Biochemist: The binder covers a patch of strands and loops toward the C-terminal end of a Streptomyces peptidase inhibitor.

The target: MNRRGIKRALTAATVTALATVGLGMATTPAGAASANNNGATVGGVRGVPATGNPSDCPRGNLCLYTGRDYSGTMFPLYNCGTYNLYNWNGFGSVANNQTGGAVGTLYNQNWTVNLSISPGTATPSWDYAPIWYARPC

The starting 68-residue minibinder: REKLKSIFPFAFESIWEDGAGESMYEFLGEFNYDEVKSVILRQDEDSLTITITLKNGQVITKTFPKKQ

Folding the sequences together gives this model.
Amino acid sequence: MNRRGIKRALTAATVTALATVGLGMATTPAGAASANNNGATVGGVRGVPATGNPSDCPRGNLCLYTGRDYSGTMFPLYNCGTYNLYNWNGFGSVANNQTGGAVGTLYNQNWTVNLSISPGTATPSWDYAPIWYARPC
Amino acid sequence: REKLKSIFPFAFESIWEDGAGESMYEFLGEFNYDEVKSVILRQDEDSLTITITLKNGQVITKTFPKKQ
Repeated sequence: MNRRGIKRALTAATVTALATVGLGMATTPAGAASANNNGATVGGVRGVPATGNPSDCPRGNLCLYTGRDYSGTMFPLYNCGTYNLYNWNGFGSVANNQTGGAVGTLYNQNWTVNLSISPGTATPSWDYAPIWYARPC
Repeated sequence: REKLKSIFPFAFESIWEDGAGESMYEFLGEFNYDEVKSVILRQDEDSLTITITLKNGQVITKTFPKKQ
């Protein structure tokens, strides 16, 4: 049932005052990467802070987010090609804001399709653990 | 008339077993692509929730359990 538990490292509280320790962010940080996606990267792509809104995905891009609900770090993929994902071990999100009808595809390690999404479609919660590659077209 | 399941196919034999995947395909096959405004797929640890918004403003949501 519980694959890995989605426990945040929380915390429970932070209230505090003990803030210094980590405020692991509220009890369910909406703007932070999933704990299992900390340090996740996409080869050749600079990540930028996500805003929690999929409209931050620039037009023409397929955007991969290290947190659920378009949070964490956003990796905007512009060029058609294959992108390798590194250290993506938990739930994140995806937005496809591409033009020209381009269908974005995320692939398992053995190159079978994990998720295929049309432009204008987004997934606020998707498990990246089995995903190794992305192709924006 | 293209069906939604043809535009949004995905095979994840490693995550879904035959019964749940079949129900999901049946649900997606109830919709023609040209009547759909958006589709949102939300995967959680134990389930997938598909929310379809039609161009006429109707919203249909269905949740499918994963198998262990």

What holds them together?

Structural biologist: All structures and binding effects here come from calculation, not experiment. The binder's first strand lies along target A122 to D127, and its F12, L41, Q43 and L48 gather around target W126. From here on, residues numbered 68 or higher are the target's, and lower ones the binder's.

Biochemist: Take F10→V/D46→F/L48→W. F10 grazes V113, D46 has no stable contact, and L48 rests on W126. Is predicted affinity enhanced?

Structural biologist: No, diminished, and no reliable pose emerges. Tryptophan may crowd W126, but any of the three could be responsible.

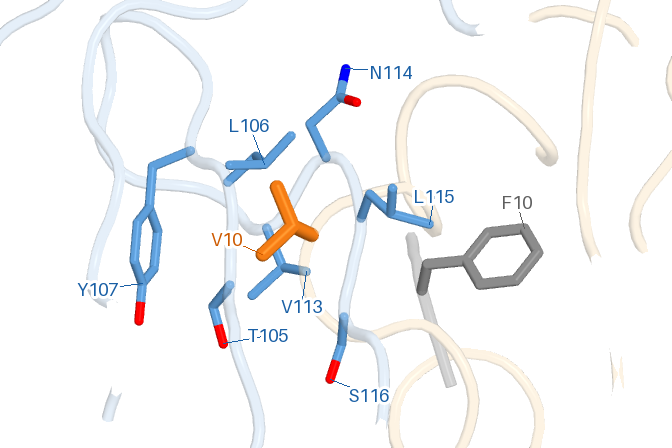
F10→V near target V113 and N114, with the old side chain gray, the new one orange and target residues blue. Only one of the repeated predictions is pictured each time, with dashes for its possible hydrogen bonds; the text follows the consensus of the predictions, so the two can differ.

Biochemist: R42 forms a salt bridge with D69, lies against P124 and S125, and sits near the like-charged R68. Would R42→K gain or lose affinity?

Structural biologist: It is predicted to lose affinity, and its placement becomes uncertain. Lysine keeps the charge, so arginine's reach or flat guanidinium group probably matters here.

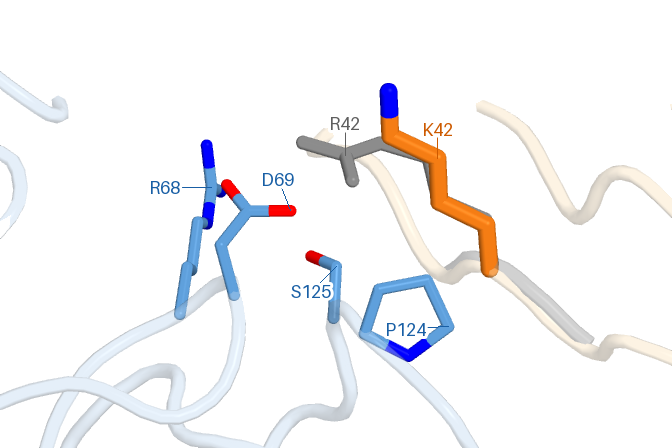
R42→K with target R68, D69, P124 and S125.

Biochemist: K37 has no steady partner, L41 contacts T123 and W126, and Q43 touches F91, W126 and D127 while hydrogen-bonding to S125. Is modelled binding better after K37→E/L41→F/Q43→L?

Structural biologist: It's worse, with no dependable pose. Changing two residues beside W126 may disturb the fit.

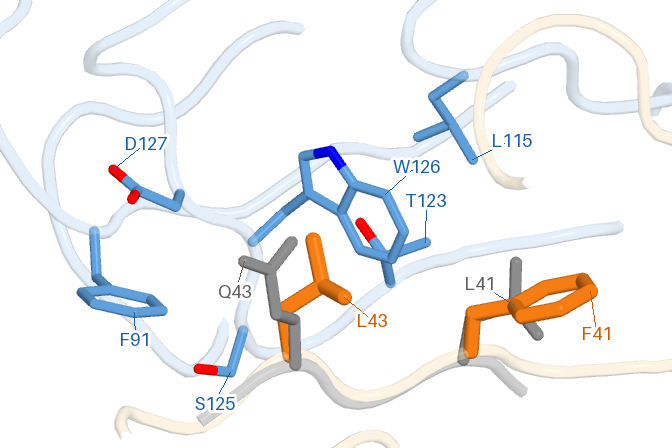
Q43→L and L41→F near target F91, T123 and W126.

Biochemist: Rate F8→V/F12→W/V39→N. F8 rests on S116 and T121, F12 on W126, and V39 brushes T121 and A122.

Structural biologist: It hurts in the prediction, leaving the pose unresolved. Valine offers less surface and asparagine suits strands poorly, though the effects can't be separated.

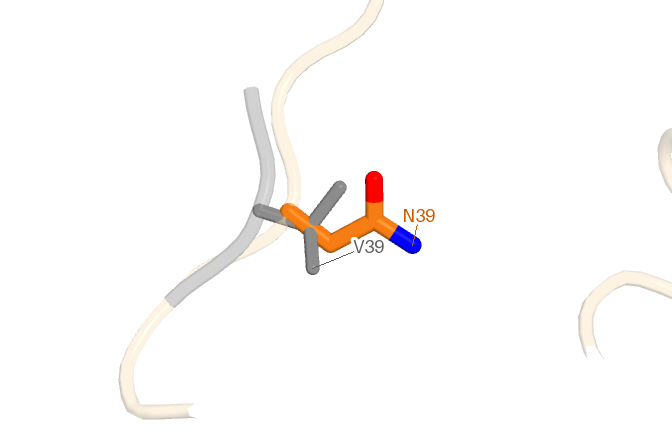
V39→N, with no target residue close enough to draw.

Biochemist: A11 skims V113 and N114, I15 skims N114 and P130, and I40 sits against A122 and P124. Does A11→D/I15→K/I40→E weaken predicted binding?

Structural biologist: No, it is predicted to be far stronger, and becomes the current lead. E40 keeps the same partners, D11 lightly touches N108, V113 and N114, and K15 has none. Binder V39 gains a backbone hydrogen bond with G120, L41 reaches T121 and D44 bonds to S125, while F8 leaves S116. The strand seems better seated, though no single substitution can claim that.

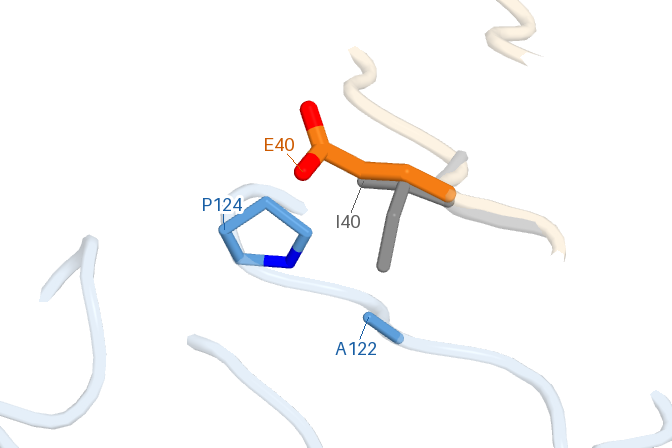
I40→E with target A122 and P124.

Biochemist: In that lead, I7 and F12 lack steady contacts and D11 has only those light ones. Does I7→V/D11→R/F12→D enhance computed affinity?

Structural biologist: No, it is greatly diminished. R11 meets V113, V7 grazes S118, D12 finds nothing, and L41 loses T121. Reversing one charge and replacing an aromatic with another charge may unsettle the loop.

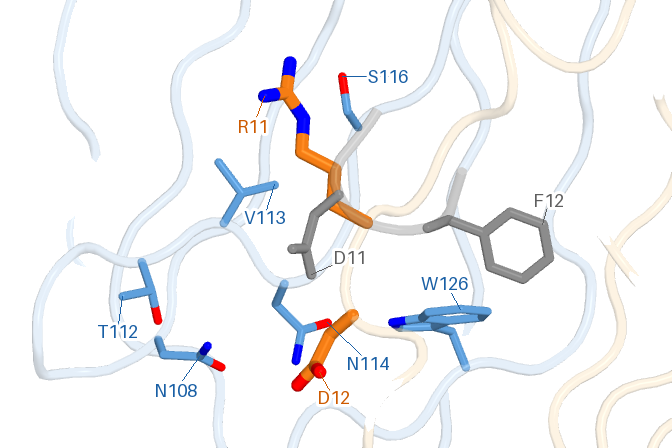
D11→R and F12→D near target N108, V113 and N114.

Biochemist: Assess P9→I/E13→D/E35→D. P9 lies on S116, and neither glutamate holds the target.

Structural biologist: It is expected to gain affinity, and takes over as the current lead. I9 contacts V113 and pairs its backbone with S116, and binder F10 reaches W126. Both aspartates stay unengaged. Isoleucine has the backbone NH that proline lacks, a plausible but not isolated cause.

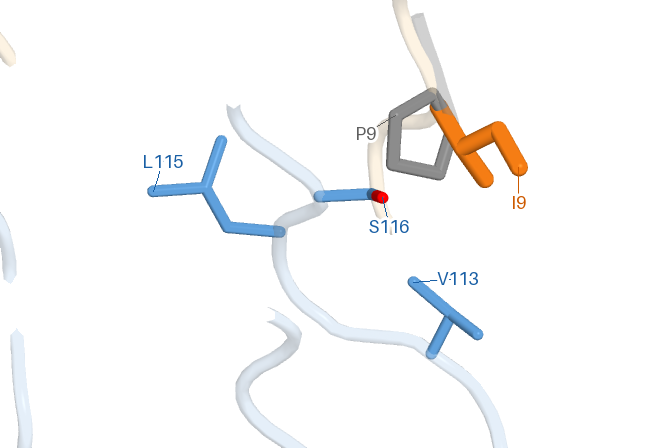
P9→I with target V113, L115 and S116.

Biochemist: Now D11 hydrogen-bonds to N108 and the N114 backbone, S38 brushes G120, and Q43 retains its original partners. Is predicted binding better after D11→L/S38→N/Q43→L?

Structural biologist: It's much worse. The binder docks differently, with both leucines on T121 and N38 against W126, bonded to the D127 backbone. Leucine side chains cannot hydrogen-bond, which may undermine the earlier arrangement.

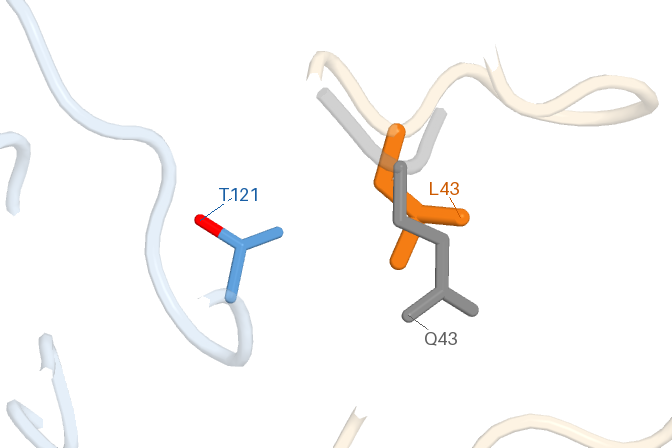
Q43→L with target T121.

Biochemist: E40 lies on A122 and P124, R42 bridges to D69, and L48 touches W126. Does E40→D/R42→Q/L48→T help or hurt?

Structural biologist: It hurts badly in the model. In a different pose, D40 and Q42 bond to S116, Q42 meets V103, and T48 touches nothing consistently. Losing the salt bridge and shortening the side chain beside W126 could both contribute.

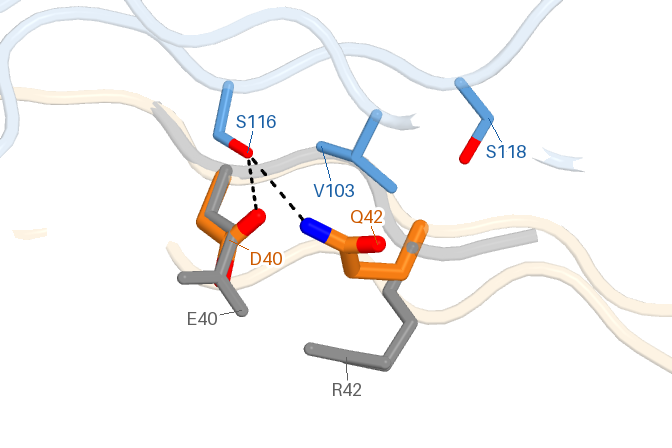
R42→Q and E40→D near target V103, S116 and S118.

Biochemist: I7 grazes S116 and S118, K15 now forms a salt bridge with D127, and E40 is as before. Is I7→V/K15→E/E40→Y a weaker binder?

Structural biologist: Yes, weaker by prediction. V7 still makes only glancing contact, Y40 keeps the same partners, and D11 gains a backbone bond with V113. E15 loses the bridge, and a negative charge probably suits D127 poorly.

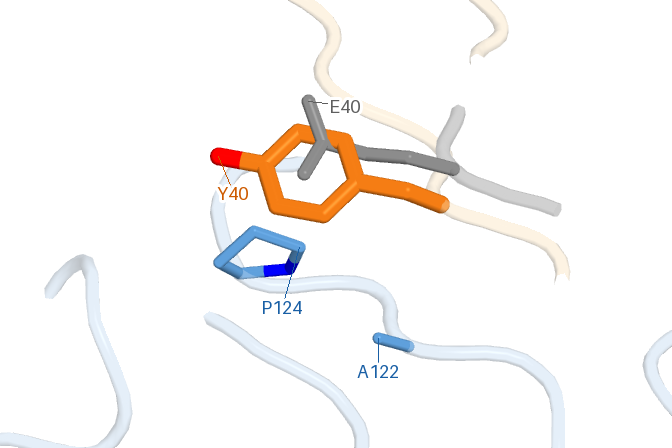
E40→Y with target A122 and P124.

Biochemist: P65, in the binder's third strand, has no lasting target contact. Does P65→L enhance modelled affinity?

Structural biologist: No, it falls sharply, and no trustworthy pose remains. Contacts don't explain this; proline may support the binder's own shape.

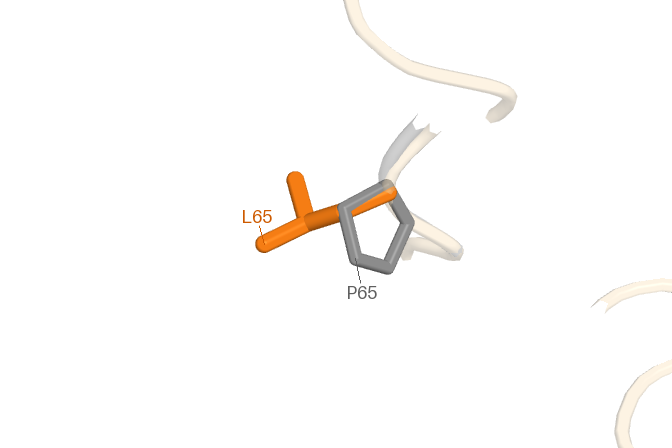
P65→L, with no target residue close enough to draw.

Biochemist: I7 only brushes S116 and S118. Gain or loss for I7→H?

Structural biologist: A predicted gain, making this the current lead. H7 lies against S125 and W126 and hydrogen-bonds with T123 and the S125 backbone. The binder shifts: its loop now follows G120 to W126, and its first strand pairs with N114 and S116. F8 leaves T121, and both R42's repulsion with R68 and a salt bridge from D44 to R68 disappear. A ring that can both pack and hydrogen-bond probably suits this partly polar spot.

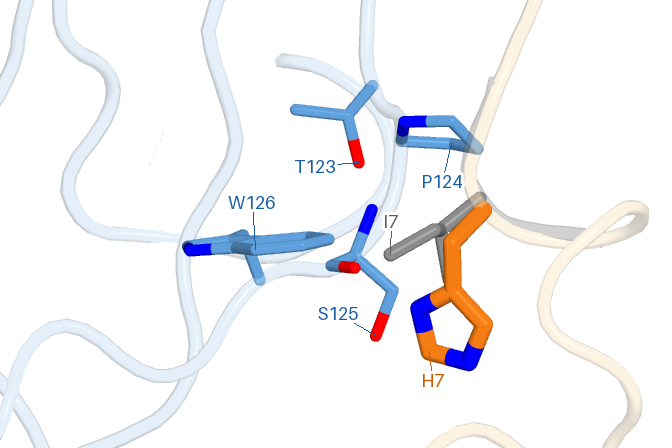
I7→H with target T123, P124, S125 and W126.

Biochemist: In this pose S6 skims P124, F10 rests on T121 and Q43 on S118. Is computed binding better after S6→Q/F10→M/Q43→L?

Structural biologist: It's worse. Q6 still skims P124, M10 merely grazes G120 and T121, and L43 loosely touches the area around S118. L41 gains a hydrogen bond to S116, but looser packing seems to outweigh it.

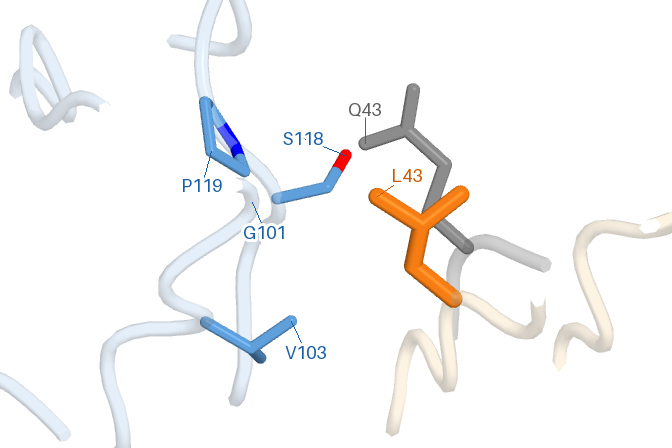
Q43→L near target G101, V103, S118 and P119.

Biochemist: Rate F8→Y/I9→H/L48→N. F8 sits against L115 and W126, I9 pairs its backbone with A122, and L48 brushes S118.

Structural biologist: It hurts predicted binding greatly. The binder slides, putting Y8 on I117 and T121 and H9 by V113 and S116, with N48 unengaged. L41 loses T121, and R42 and D44 return to R68. Perhaps the more polar residues fit the hydrophobic patch poorly.

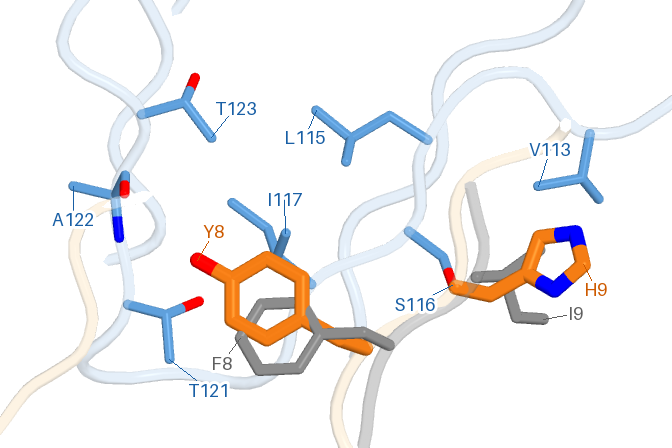
F8→Y and I9→H near target V113, S116, I117 and T121.

Biochemist: F8→Q/I9→G/Y33→K changes the same loop pair, plus Y33, which contacts F91 and W126 and bonds to the D127 backbone. Is it weaker?

Structural biologist: Yes, far weaker in the prediction. The pose moves, Q8 and K33 have no stable partners, and G9 just reaches S118. Q43 bonds to D127 and D44 to R68, apparently poor compensation for stripping aromatics from W126.

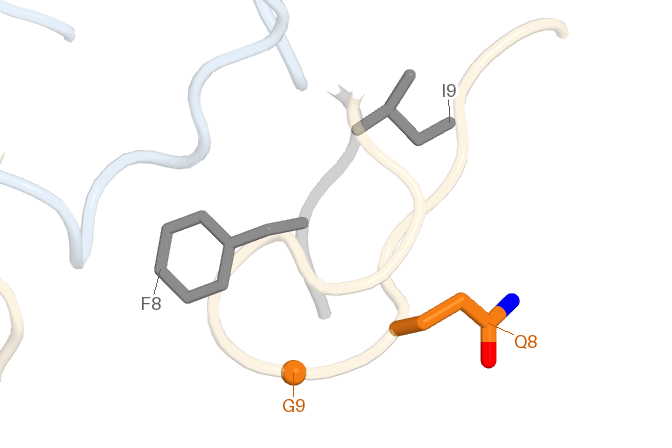
I9→G and F8→Q, with no target residue close enough to draw.

Biochemist: F12 covers G120, Y33 lies on F91 and W126, and L48 grazes S118. Does F12→S/Y33→I/L48→S enhance predicted affinity?

Structural biologist: No, it is much diminished, with no convincing pose. Removing the rings probably costs packing, and the serines could also loosen the fold.

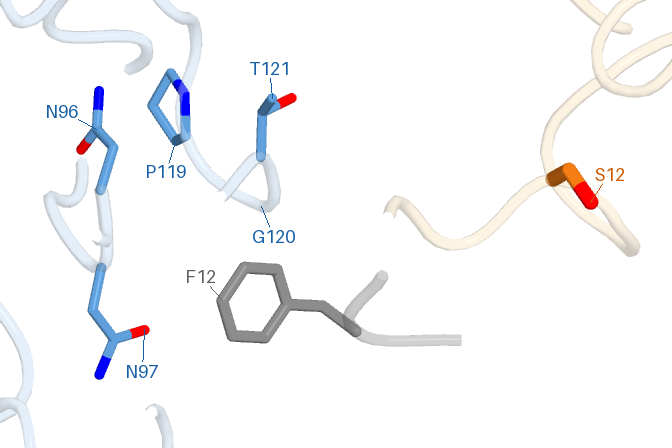
F12→S near target P119, G120 and T121.

Biochemist: Assess F10→I/S38→D/L41→S. F10 and L41 both touch T121, L41 also pairs with the S116 backbone, and S38 meets N114.

Structural biologist: A large loss of affinity is predicted, and the binder can't be placed reliably. Smaller side chains may leave T121 uncovered, though D38 could contribute.

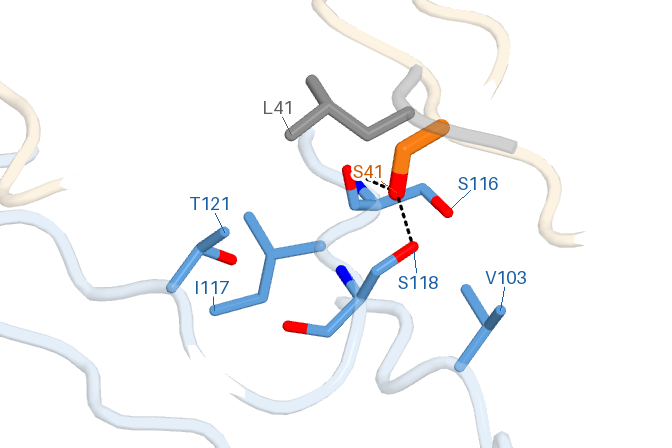
L41→S near target V103, S116, S118 and T121.

Biochemist: Which design comes out best?

Structural biologist: The one carrying I7→H/P9→I/A11→D/E13→D/I15→K/E35→D/I40→E. It is predicted to bind far better than the start, with a confidently modelled interface.

Its sequence: REKLKSHFIFDFDSKWEDGAGESMYEFLGEFNYDDVKSVELRQDEDSLTITITLKNGQVITKTFPKKQ

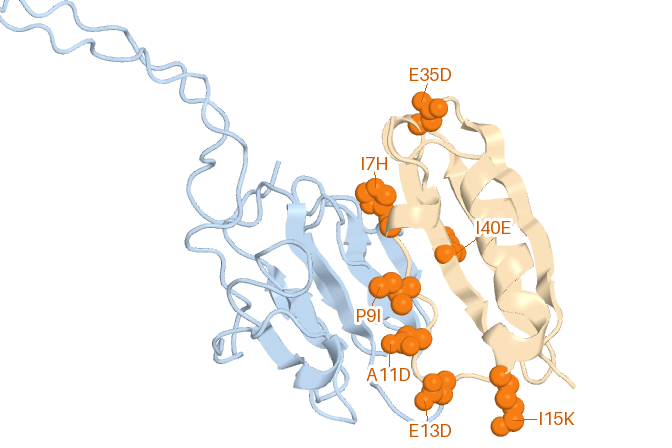
The final complex, with the target pale blue, the binder pale orange and side chains that differ from the start as orange spheres.

Biochemist: What does this target want from a binder?

Structural biologist: The predictions favor backbone pairing along two stretches: binder I9 and D11 with target A122 and G120, and binder V39 and L41 with target N114 and S116. They favor hydrophobic and aromatic cover for target W126, supplied by L4, H7, F8, Y33 and V39, with hydrogen-bonding rings at 7 and 33. Bulky nonpolar side chains at 10, 12 and 41 cover G120 and T121, while polar S38, E40 and Q43 lie along the stretch from V113 to S118.

They disfavor shrinking those nonpolar residues or making them polar, and every variant with leucine at 43 fares worse, though that evidence comes from combined substitutions. Proline at 9 would remove a backbone donor. Tested alone, histidine is favored over isoleucine at 7 and, in the earlier poses, arginine over lysine at 42 and proline over leucine at 65, so even a residue without target contacts may be worth keeping.